Antibody Fv variants against Gar1

The binder covers a mixed surface on the H/ACA RNA-protein complex protein Gar1 from unclassified Candidatus Bathyarchaeota: hydrophobic side chains on neighbouring strands, a loop with an accessible backbone edge, and polar and charged residues toward the chain ends. Every structure and every effect on binding described here comes from computation rather than measurement.

Target sequence: MKRLQRVGHVLHLSSNRNLIVRAEGRLPKIGWKAVDENLKVVGEIFDIIGPVSSPYISIRPKTQNIESFVGKPVYVIVPSHEREKRKR

Starting Fv: VH: QVQLVQSGAEVKKPGSSVKVSCKASGGTFSNHDISWVRQAPGQGLEYLGYIDLSDGVANYNEKFKGRVTITADKSTSTAYMELSSLRSEDTAVYYCAREIYNEYYVGLGLDVWGQGTMVTVSS VL: DVVMTQSPLSLPVTLGQPASISCRSSQSFQEPVLSHLFNWFQQRPGQSPRRLIYKVSNRDSGVPDRFSGSGSGTDFTLKISRVEAEDVGVYYCMQLYDDSETFGQGTKLEIK

The predicted pose of the binder on its target:
């Protein structure tokens, strides 16, 4: 199991200035740390929204210049206890 | 500046166990992984496993699963590695190492190393 | 399982001359960001290892600029532009692809 998990590309900012990402695979959990393609910290998973068949991820940013992430891929760090559960 | 100080050298008989300590000083103990790596005389580095200090969960190299136990005590800022059922081929220097968490970047590897602990297994 | 293969395993070099060490991963990474989880370590005689290069090409603090790292995919290289006496030791590559961190076999650099 990989330590990083791809979430998807940033589509746009929400009205409360969170990053909105269409989920491309396994759903992350709220509070997981999000990073960009250079392993730079972007923020944390805030919410999972939208239809069950096409969910969206809301990311609360913890960095500046958040508009620059639009169109770029985002990844999450999978916590150790989640990696152990997935091995079972 | 963070330092990792390990316990002293050990001489053990086959079939016994050894427990090596790794004490962190000069920084924050939590929010890091502590990894264990060994090196047999004249040989390369061999990864044993790590403990995630944020949740206390250990992960092991499959080769050593069942013989190695990695734990931590946050109150003393100390991590431990215990290797059981010792054999002569377990003779090695055992290192602890950690990843210093950077608020801008993650996944940077083993940036601080302990001084090493020689474990000799002989009859 | 990922295997990291270093070449050469023994590297005698004349002082002031360049040196080059290769490391190859047995598996290709589908996601480019994962290839950035690649480090080089230096172990001087009688010392603990120290991290030399992280994220393929970034020098750690206090590492001279004569050291450089490069690579992508499965092939990575450490170069020393002009070898000095203090560079004697064993060099290890390491990849952090999954929970089982894997080291190369090591390359012993010696002065001729």
């Amino acid at each position: 199991m990989k330590r990083l998990q791809r979430v998807g590309h940033v589509l746009h900012l929400s009205s409360n200035r969170n990053l909105i990402v269409r989920a491309e695979g396994r759903l992350p959990k709220i509070g997981w740390k999000a990073v960009d393609e250079n392993l730079k910290v972007v923020g944390e998973i805030f919410d999972i929204i939208g239809p069950v068949s096409s969910p969206y991820i809301s990311i609360r940013p913890k960095t500046q210049n958040i508009e620059s992430f639009v169109g770029k891929p985002v990844y999450v760090i999978v916590p150790s206890h989640e990696r152990e559960k997935r091995k079972r | 500046q963070v330092q990792l100080v390990q316990s002293g050298a050990e001489v053990k008989k086959p079939g016994s166990s050894v427990k090596v300590s790794c004490k962190a000083s000069g920084g924050t103990f939590s929010n890091h992984d502590i990894s264990w790596v060994r090196q047999a005389p004249g040989q390369g580095l061999e990864y044993l496993g790590y403990i995630d200090l944020s949740d206390g969960v250990a992960n092991y190299n499959e080769k050593f699963k069942g013989r190695v136990t990695i734990t931590a005590d946050k109150s003393t800022s100390t991590a431990y590695m215990e290797l059981s059922s010792l054999r002569s081929e377990d003779t090695a220097v055992y290192y602890c190492a950690r990843e210093i968490y950077n608020e801008y970047y993650v996944g940077l590897g083993l940036d601080v190393w302990g001084q090493g602990t020689m474990v000799t297994v002989s009859s | 399982d990922v295997v990291m293969t270093q070449s050469p395993l023994s590297l005698p070099v004349t002082l002031g001359q360049p040196a080059s060490i290769s490391c190859r991963s047995s598996q290709s990474f589908q996601e480019p960001v994962l290839s950035h989880l690649f480090n080089w370590f230096q172990q001087r005689p009688g010392q603990s290892p120290r991290r030399l290069i992280y994220k393929v090409s970034n020098r750690d603090s206090g590492v001279p600029d004569r050291f450089s790292g490069s690579g992508s995919g499965t092939d990575f290289t450490l170069k020393i532009s002009r070898v000095e006496a203090e560079d004697v030791g064993v060099y290890y590559c390491m990849q952090l692809y999954d929970d089982s961190e894997t080291f190369g076999q090591g390359t012993k650099l010696e002065i001729k």

Binder residues are labelled VH or VL and numbered sequentially along each chain. Each candidate is made from, and compared with, the parent, meaning the best design so far.

VH Glu99Asn leaves predicted binding about the same. Neither side chain makes a steady target contact from this CDR-H3 position, and the loss of packing between VL Leu37 and target Leu39 carries no evident cost. The starting design remains the parent.

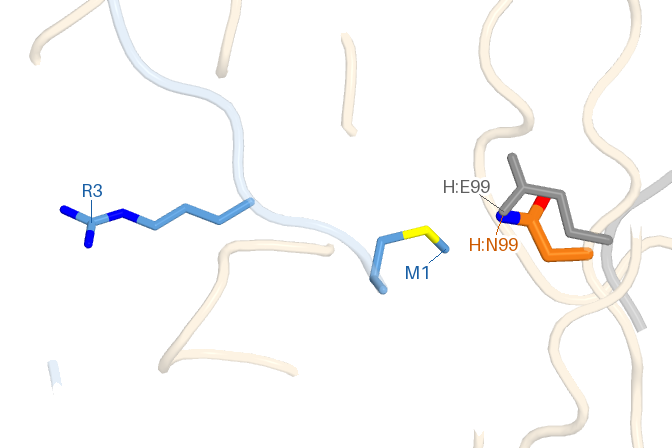
VH Glu99Asn is shown with target Met1 and Arg3, with the old side chain gray, the new one orange and target residues blue. Throughout, dashed lines are the polar contacts of just the one model drawn; only those that persist from model to model count as bonds in the text.

For VH Tyr105Trp, the predicted effect is neutral. The CDR-H3 tyrosine rests against target Lys40, while the larger indole also reaches Leu39, and VL Asp98 gains a salt bridge to target Arg83. Either aromatic ring seems adequate, and the tyrosine stays.

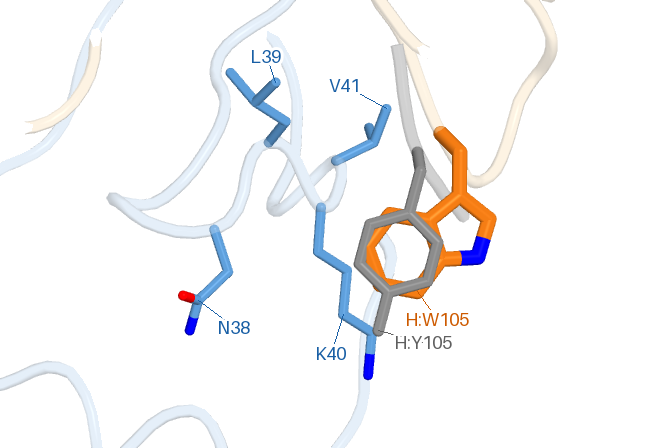
VH Tyr105Trp is shown with target Asn38, Leu39, Lys40 and Val41.

VL Leu34Trp performs on a par with the parent in silico. In CDR-L1, tryptophan turns a glancing contact with target Leu4 into packing, but VH Tyr50 loses its hydrogen bond to target Arg83. The changes may offset each other, and the mutation is not kept.

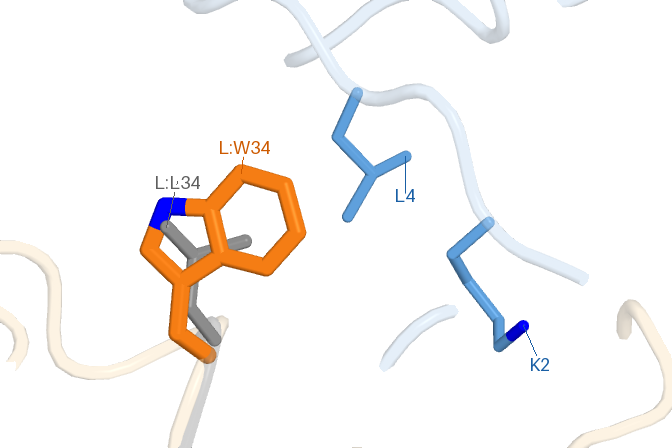
VL Leu34Trp appears beside target Lys2 and Leu4.

VL Leu37Phe + VL Asp98Gly is predicted to make little difference. The CDR-L1 phenylalanine keeps the contact with target Leu39 and adds Leu4. In CDR-L3, glycine replaces an aspartate with no steady partner and only brushes target Arg3, while VL Tyr97 settles against target Arg3 and Leu4. The added packing brings no net benefit, so the parent stands.

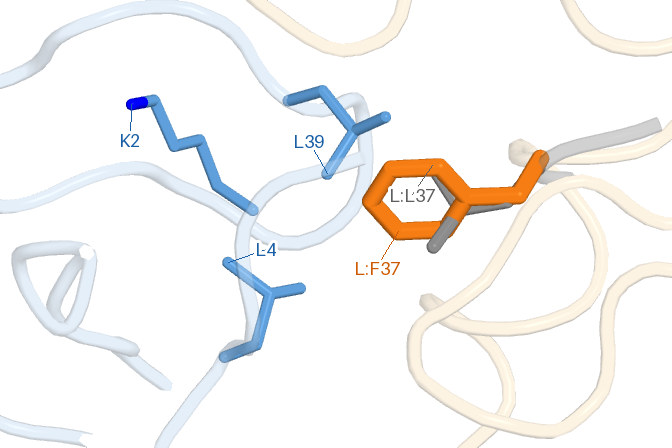
VL Leu37Phe is shown with target Lys2, Leu4 and Leu39.

With VH Val57Thr, predicted binding is essentially unchanged. This CDR-H2 valine lies against target Ser80 and His81, whereas threonine, similar in shape but more polar, retains only Ser80. The contact with target His81 appears dispensable at this position. The parent is retained.

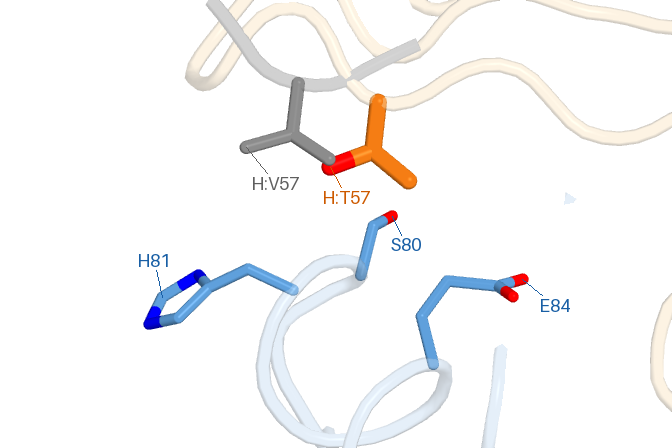
VH Val57Thr is drawn with target Ser80, His81 and Glu84.

VL Glu101Arg also has a neutral predicted effect. The CDR-L3 glutamate only grazes target Arg3, and arginine finds no steady partner. The charge reversal is probably tolerated because the position is so lightly engaged in this parent, which keeps its glutamate.

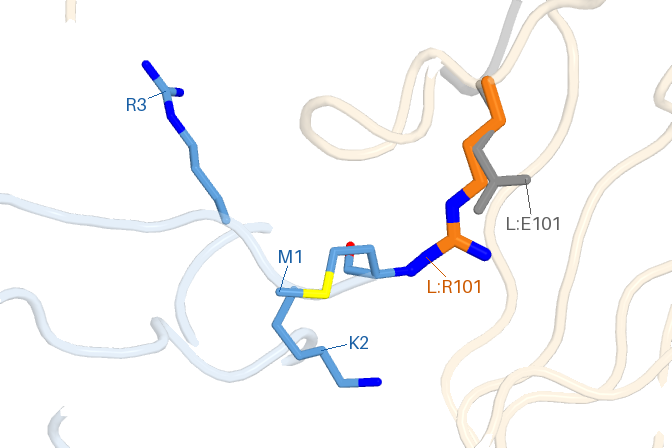
VL Glu101Arg is shown with target Met1, Lys2 and Arg3.

VH Val106Asp + VL Val33Leu is predicted to impair binding severely. In the parent, VH Val106 in CDR-H3 pairs its backbone with target Leu39 and leans on target Ile77, while VL Val33 in CDR-L1 nestles among target Leu4, Glu37, Leu39 and Tyr75. The candidate cannot be placed reliably on the target, so its contacts are unknown. A carboxylate in a hydrophobic site and a leucine crowding a snug one are both plausible causes, but the pair does not separate them. Both are dropped.

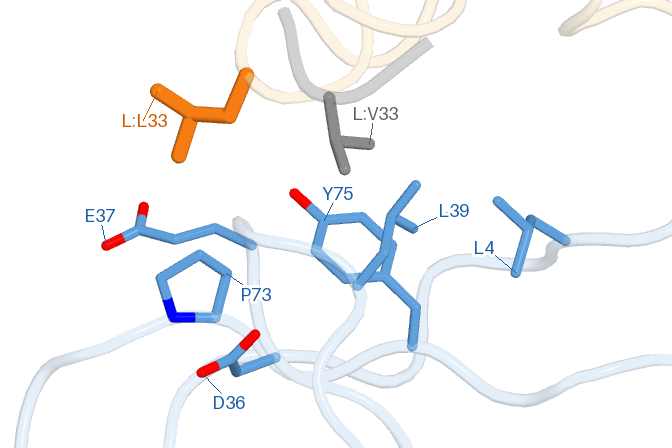
VL Val33Leu is shown with target residues including Leu4, Glu37, Leu39 and Tyr75.

VL His36Leu is predicted to improve binding. The CDR-L1 histidine hardly reaches target Glu37 and Asn38, whereas leucine packs against target Asn38 and Leu39. A nonpolar side chain probably helps enclose that target leucine, which neighbouring VL residues already touch. Elsewhere, VH Tyr101 gains a hydrogen bond to target Lys2, and VH Val106 meets target Val35. This candidate becomes the parent.

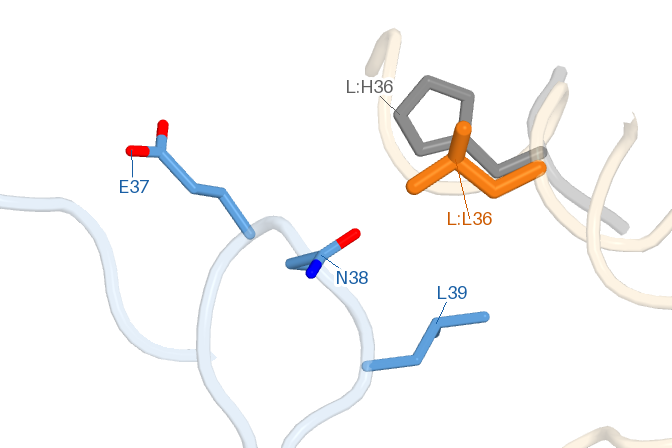
VL His36Leu appears beside target Glu37, Asn38 and Leu39.

VH Asp52Leu underperforms the new parent in silico. The CDR-H2 aspartate forms a salt bridge with target Lys2 and sits against target Ser80, hydrogen bonding to it. Leucine can make neither polar bond and only skims target His81. The pose shifts, and VH Asp33, Asp55 and Val57 lose contacts too. New interactions, including a salt bridge from VH Glu99 to target Arg3, apparently fail to compensate. The aspartate stays.

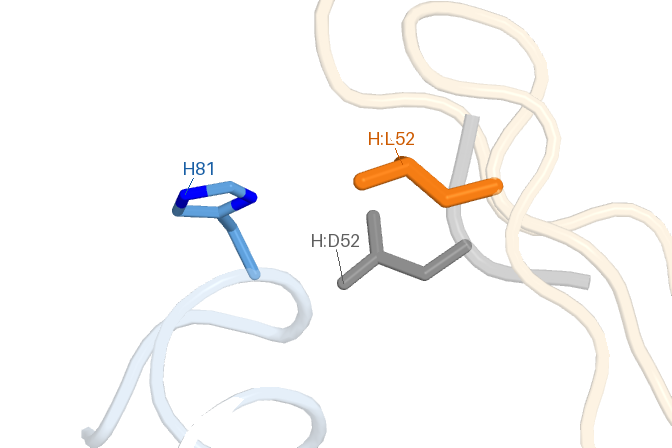
VH Asp52Leu is shown with target His81, with the old binder laid onto the new pose.

The predicted effect of VL Leu96Met is positive. Both side chains contact target Met1 from CDR-L3, but with methionine, VH Tyr47 and VH Leu110 also close around it, although VH Tyr101 loses its bond to target Lys2. The flexible, unbranched side chain may let the target's N-terminus seat better between VH and VL. The mutation is carried forward.

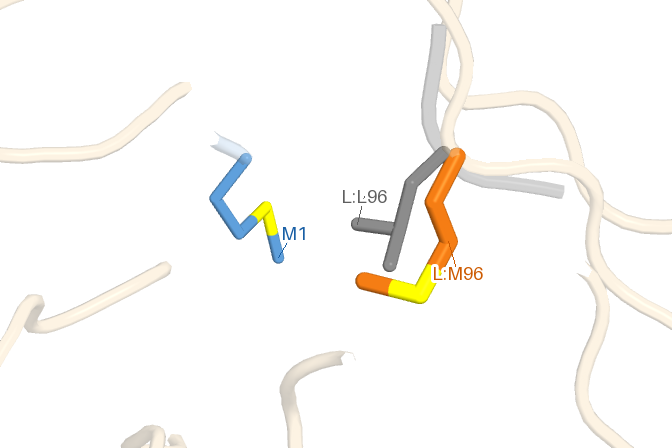
VL Leu96Met is drawn with target Met1.

VH Tyr50Val is predicted to diminish binding. From CDR-H2, tyrosine hydrogen bonds to target Arg83 and the backbone of target Met1. Valine lacks both the reach and the hydroxyl, and makes only marginal contact with that methionine. VH Tyr47, VH Leu110 and VL Glu101 also lose their packing on it, suggesting that the tyrosine helps hold it in place. The parent is unchanged.

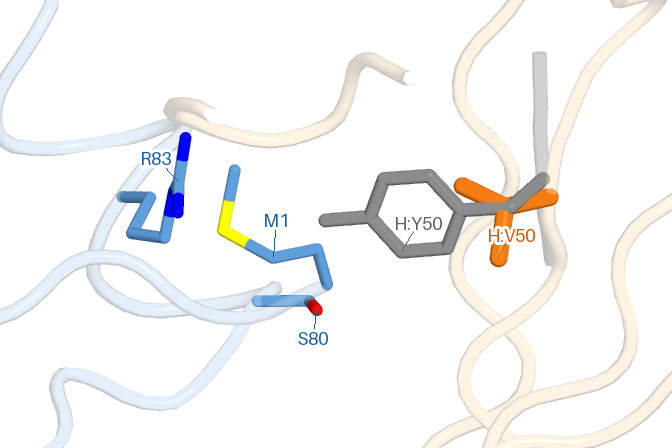
VH Tyr50Val is shown with target Met1, Ser80 and Arg83.

For VH Tyr105Gly, the predicted effect is negative. Removing the ring gives up packing along target Lys40 and leaves faint contact with target Leu39 and Val41. Glycine may also loosen the CDR-H3 segment that pairs with the target backbone. Since tryptophan is tolerated, the position seems to need bulk rather than tyrosine specifically. The mutation is set aside.

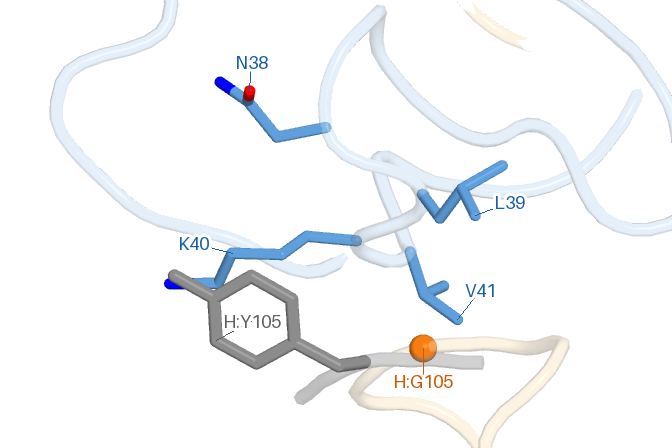
VH Tyr105Gly appears with target Asn38, Leu39, Lys40 and Val41.

VH Val106Ile roughly matches the parent in silico. Isoleucine preserves the backbone hydrogen bond with target Leu39 and the contact with target Ile77, while trading packing on target Val35 for Lys2 and Leu39. Either beta-branched hydrophobic residue seems to suit the site, and valine is kept.

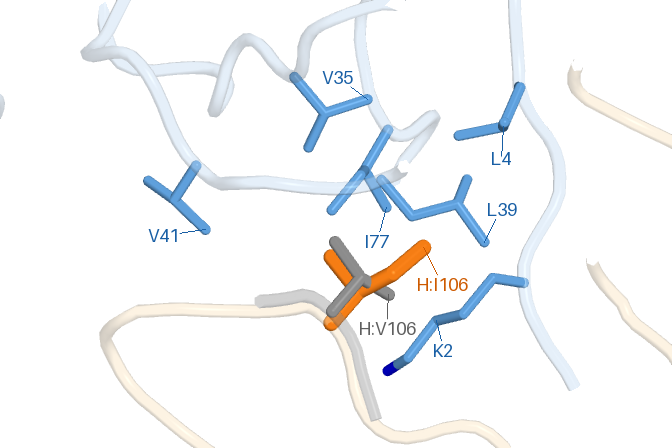
VH Val106Ile is shown with target residues including Lys2, Val35, Leu39 and Ile77.

VL Val33Ile + VL Asp98Ile is predicted to diminish binding sharply. VL Ile33 touches the same target residues as valine, while VL Ile98 replaces a salt bridge to target Arg3 with packing against Arg3 and Arg83. Losing an acid beside these arginines could be costly, yet glycine there is tolerated in an earlier pair, whose parent lacks the bridge. Crowding at VL Ile33 is also possible, so neither mutation can be singled out. Neither is kept.

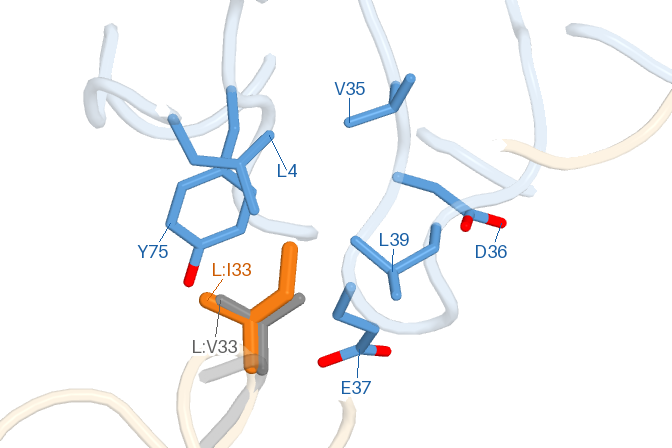
VL Val33Ile is drawn with target residues including Leu4, Glu37, Leu39 and Tyr75.

VH Asp33Gln is predicted to impair binding. The CDR-H1 aspartate lies at the fringe of target Met1 and Lys2, and the longer glutamine gains a hydrogen bond to target Arg3. However, VH Tyr47, VH Leu110 and VL Met96 all lose their packing on target Met1, which probably outweighs the new bond. The parent stands.

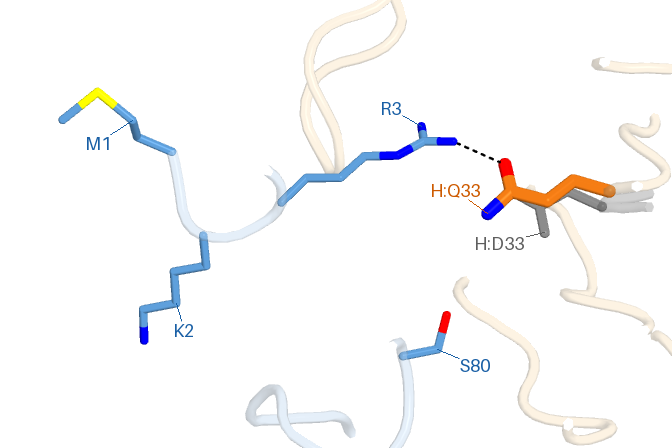
VH Asp33Gln is shown with target Met1, Lys2, Arg3 and Ser80.

VH Glu99Gly underperforms in silico. Glutamate only brushes target Met1 and glycine has no steady contact, but VH Tyr47, VH Leu110 and VL Glu101 come away from that methionine. Asparagine is neutral here in the starting design, so the cause may be lost support for CDR-H3 rather than lost charge, though the parents differ. Glutamate is retained.

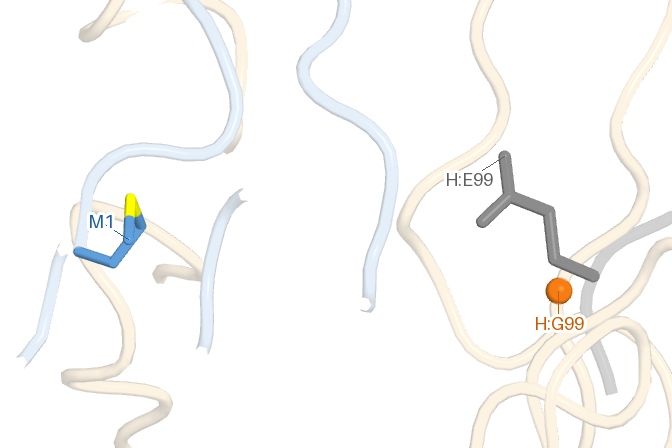
VH Glu99Gly appears with target Met1.

VH His32Asp + VH Val57Thr is predicted to boost binding. Neither histidine nor aspartate makes a steady target contact from CDR-H1. Threonine again keeps target Ser80 and releases His81, against which VH Asp55 now packs. The contacts do not clearly explain the gain. VH Val57Thr alone is neutral in the starting design, hinting that added negative charge helps near this basic target, but neither mutation is isolated in the present parent. Both are carried forward.

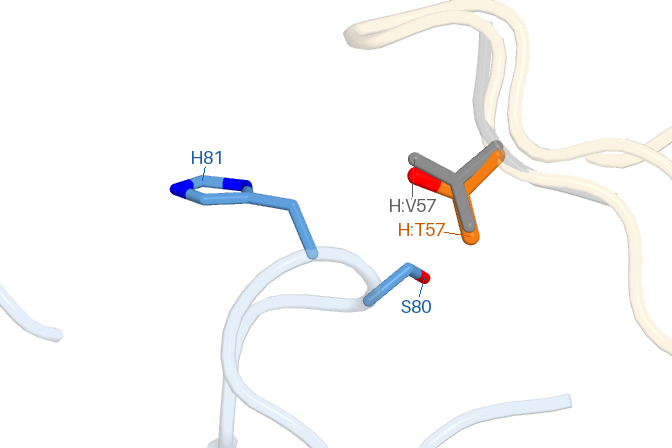
VH Val57Thr is shown with target Ser80 and His81.

The best design overall carries VH His32Asp + VH Val57Thr + VL His36Leu + VL Leu96Met. It far outperforms the start in silico, and its interface is modelled with confidence.

Final Fv: VH: QVQLVQSGAEVKKPGSSVKVSCKASGGTFSNDDISWVRQAPGQGLEYLGYIDLSDGTANYNEKFKGRVTITADKSTSTAYMELSSLRSEDTAVYYCAREIYNEYYVGLGLDVWGQGTMVTVSS VL: DVVMTQSPLSLPVTLGQPASISCRSSQSFQEPVLSLLFNWFQQRPGQSPRRLIYKVSNRDSGVPDRFSGSGSGTDFTLKISRVEAEDVGVYYCMQMYDDSETFGQGTKLEIK

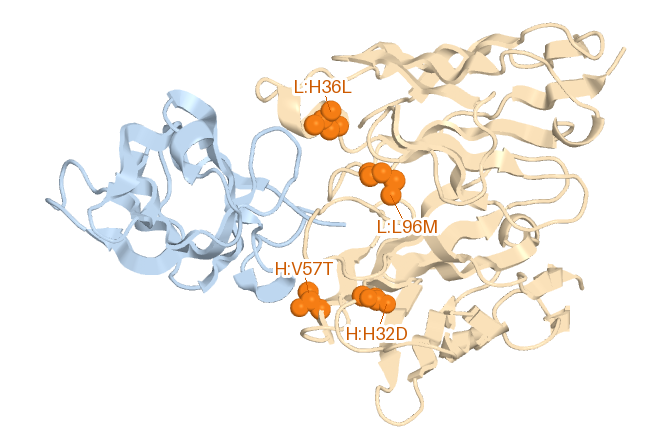
The whole final complex is shown with the target pale blue, the binder pale orange and the side chains that differ from the start as orange spheres.

Against this target, the predictions favor hydrophobic cover around target Leu39 and the adjoining strands, supplied by VL Val33, VL Leu36, VL Leu37 and valine or isoleucine at VH position 106. The backbones of VH Tyr104 and VH Val106 pair with target Val41 and Leu39, with an aromatic residue between them lying on target Lys40. They also favor enclosing target Met1 with a flexible VL Met96 alongside VH Tyr47, Tyr50 and Leu110.

Around these patches, the favored partners are polar and mostly acidic: VH Asp52 and Asp55 for target Ser80 and His81, VL Glu31 for target Arg6 and Tyr75, and VL Asp98 and Asp99 near target Arg3. VH Asp32 and Thr57 are supported as a pair.

The predictions argue against glycine at VH positions 99 and 105, aliphatic replacements for VH Tyr50 or Asp52, and glutamine at VH position 33. Enlarging VL Val33 fares very poorly when combined with either a charge at VH position 106 or a hydrophobic residue at VL position 98. An added contact alone is a weak guide to predicted binding, especially when packing elsewhere is lost.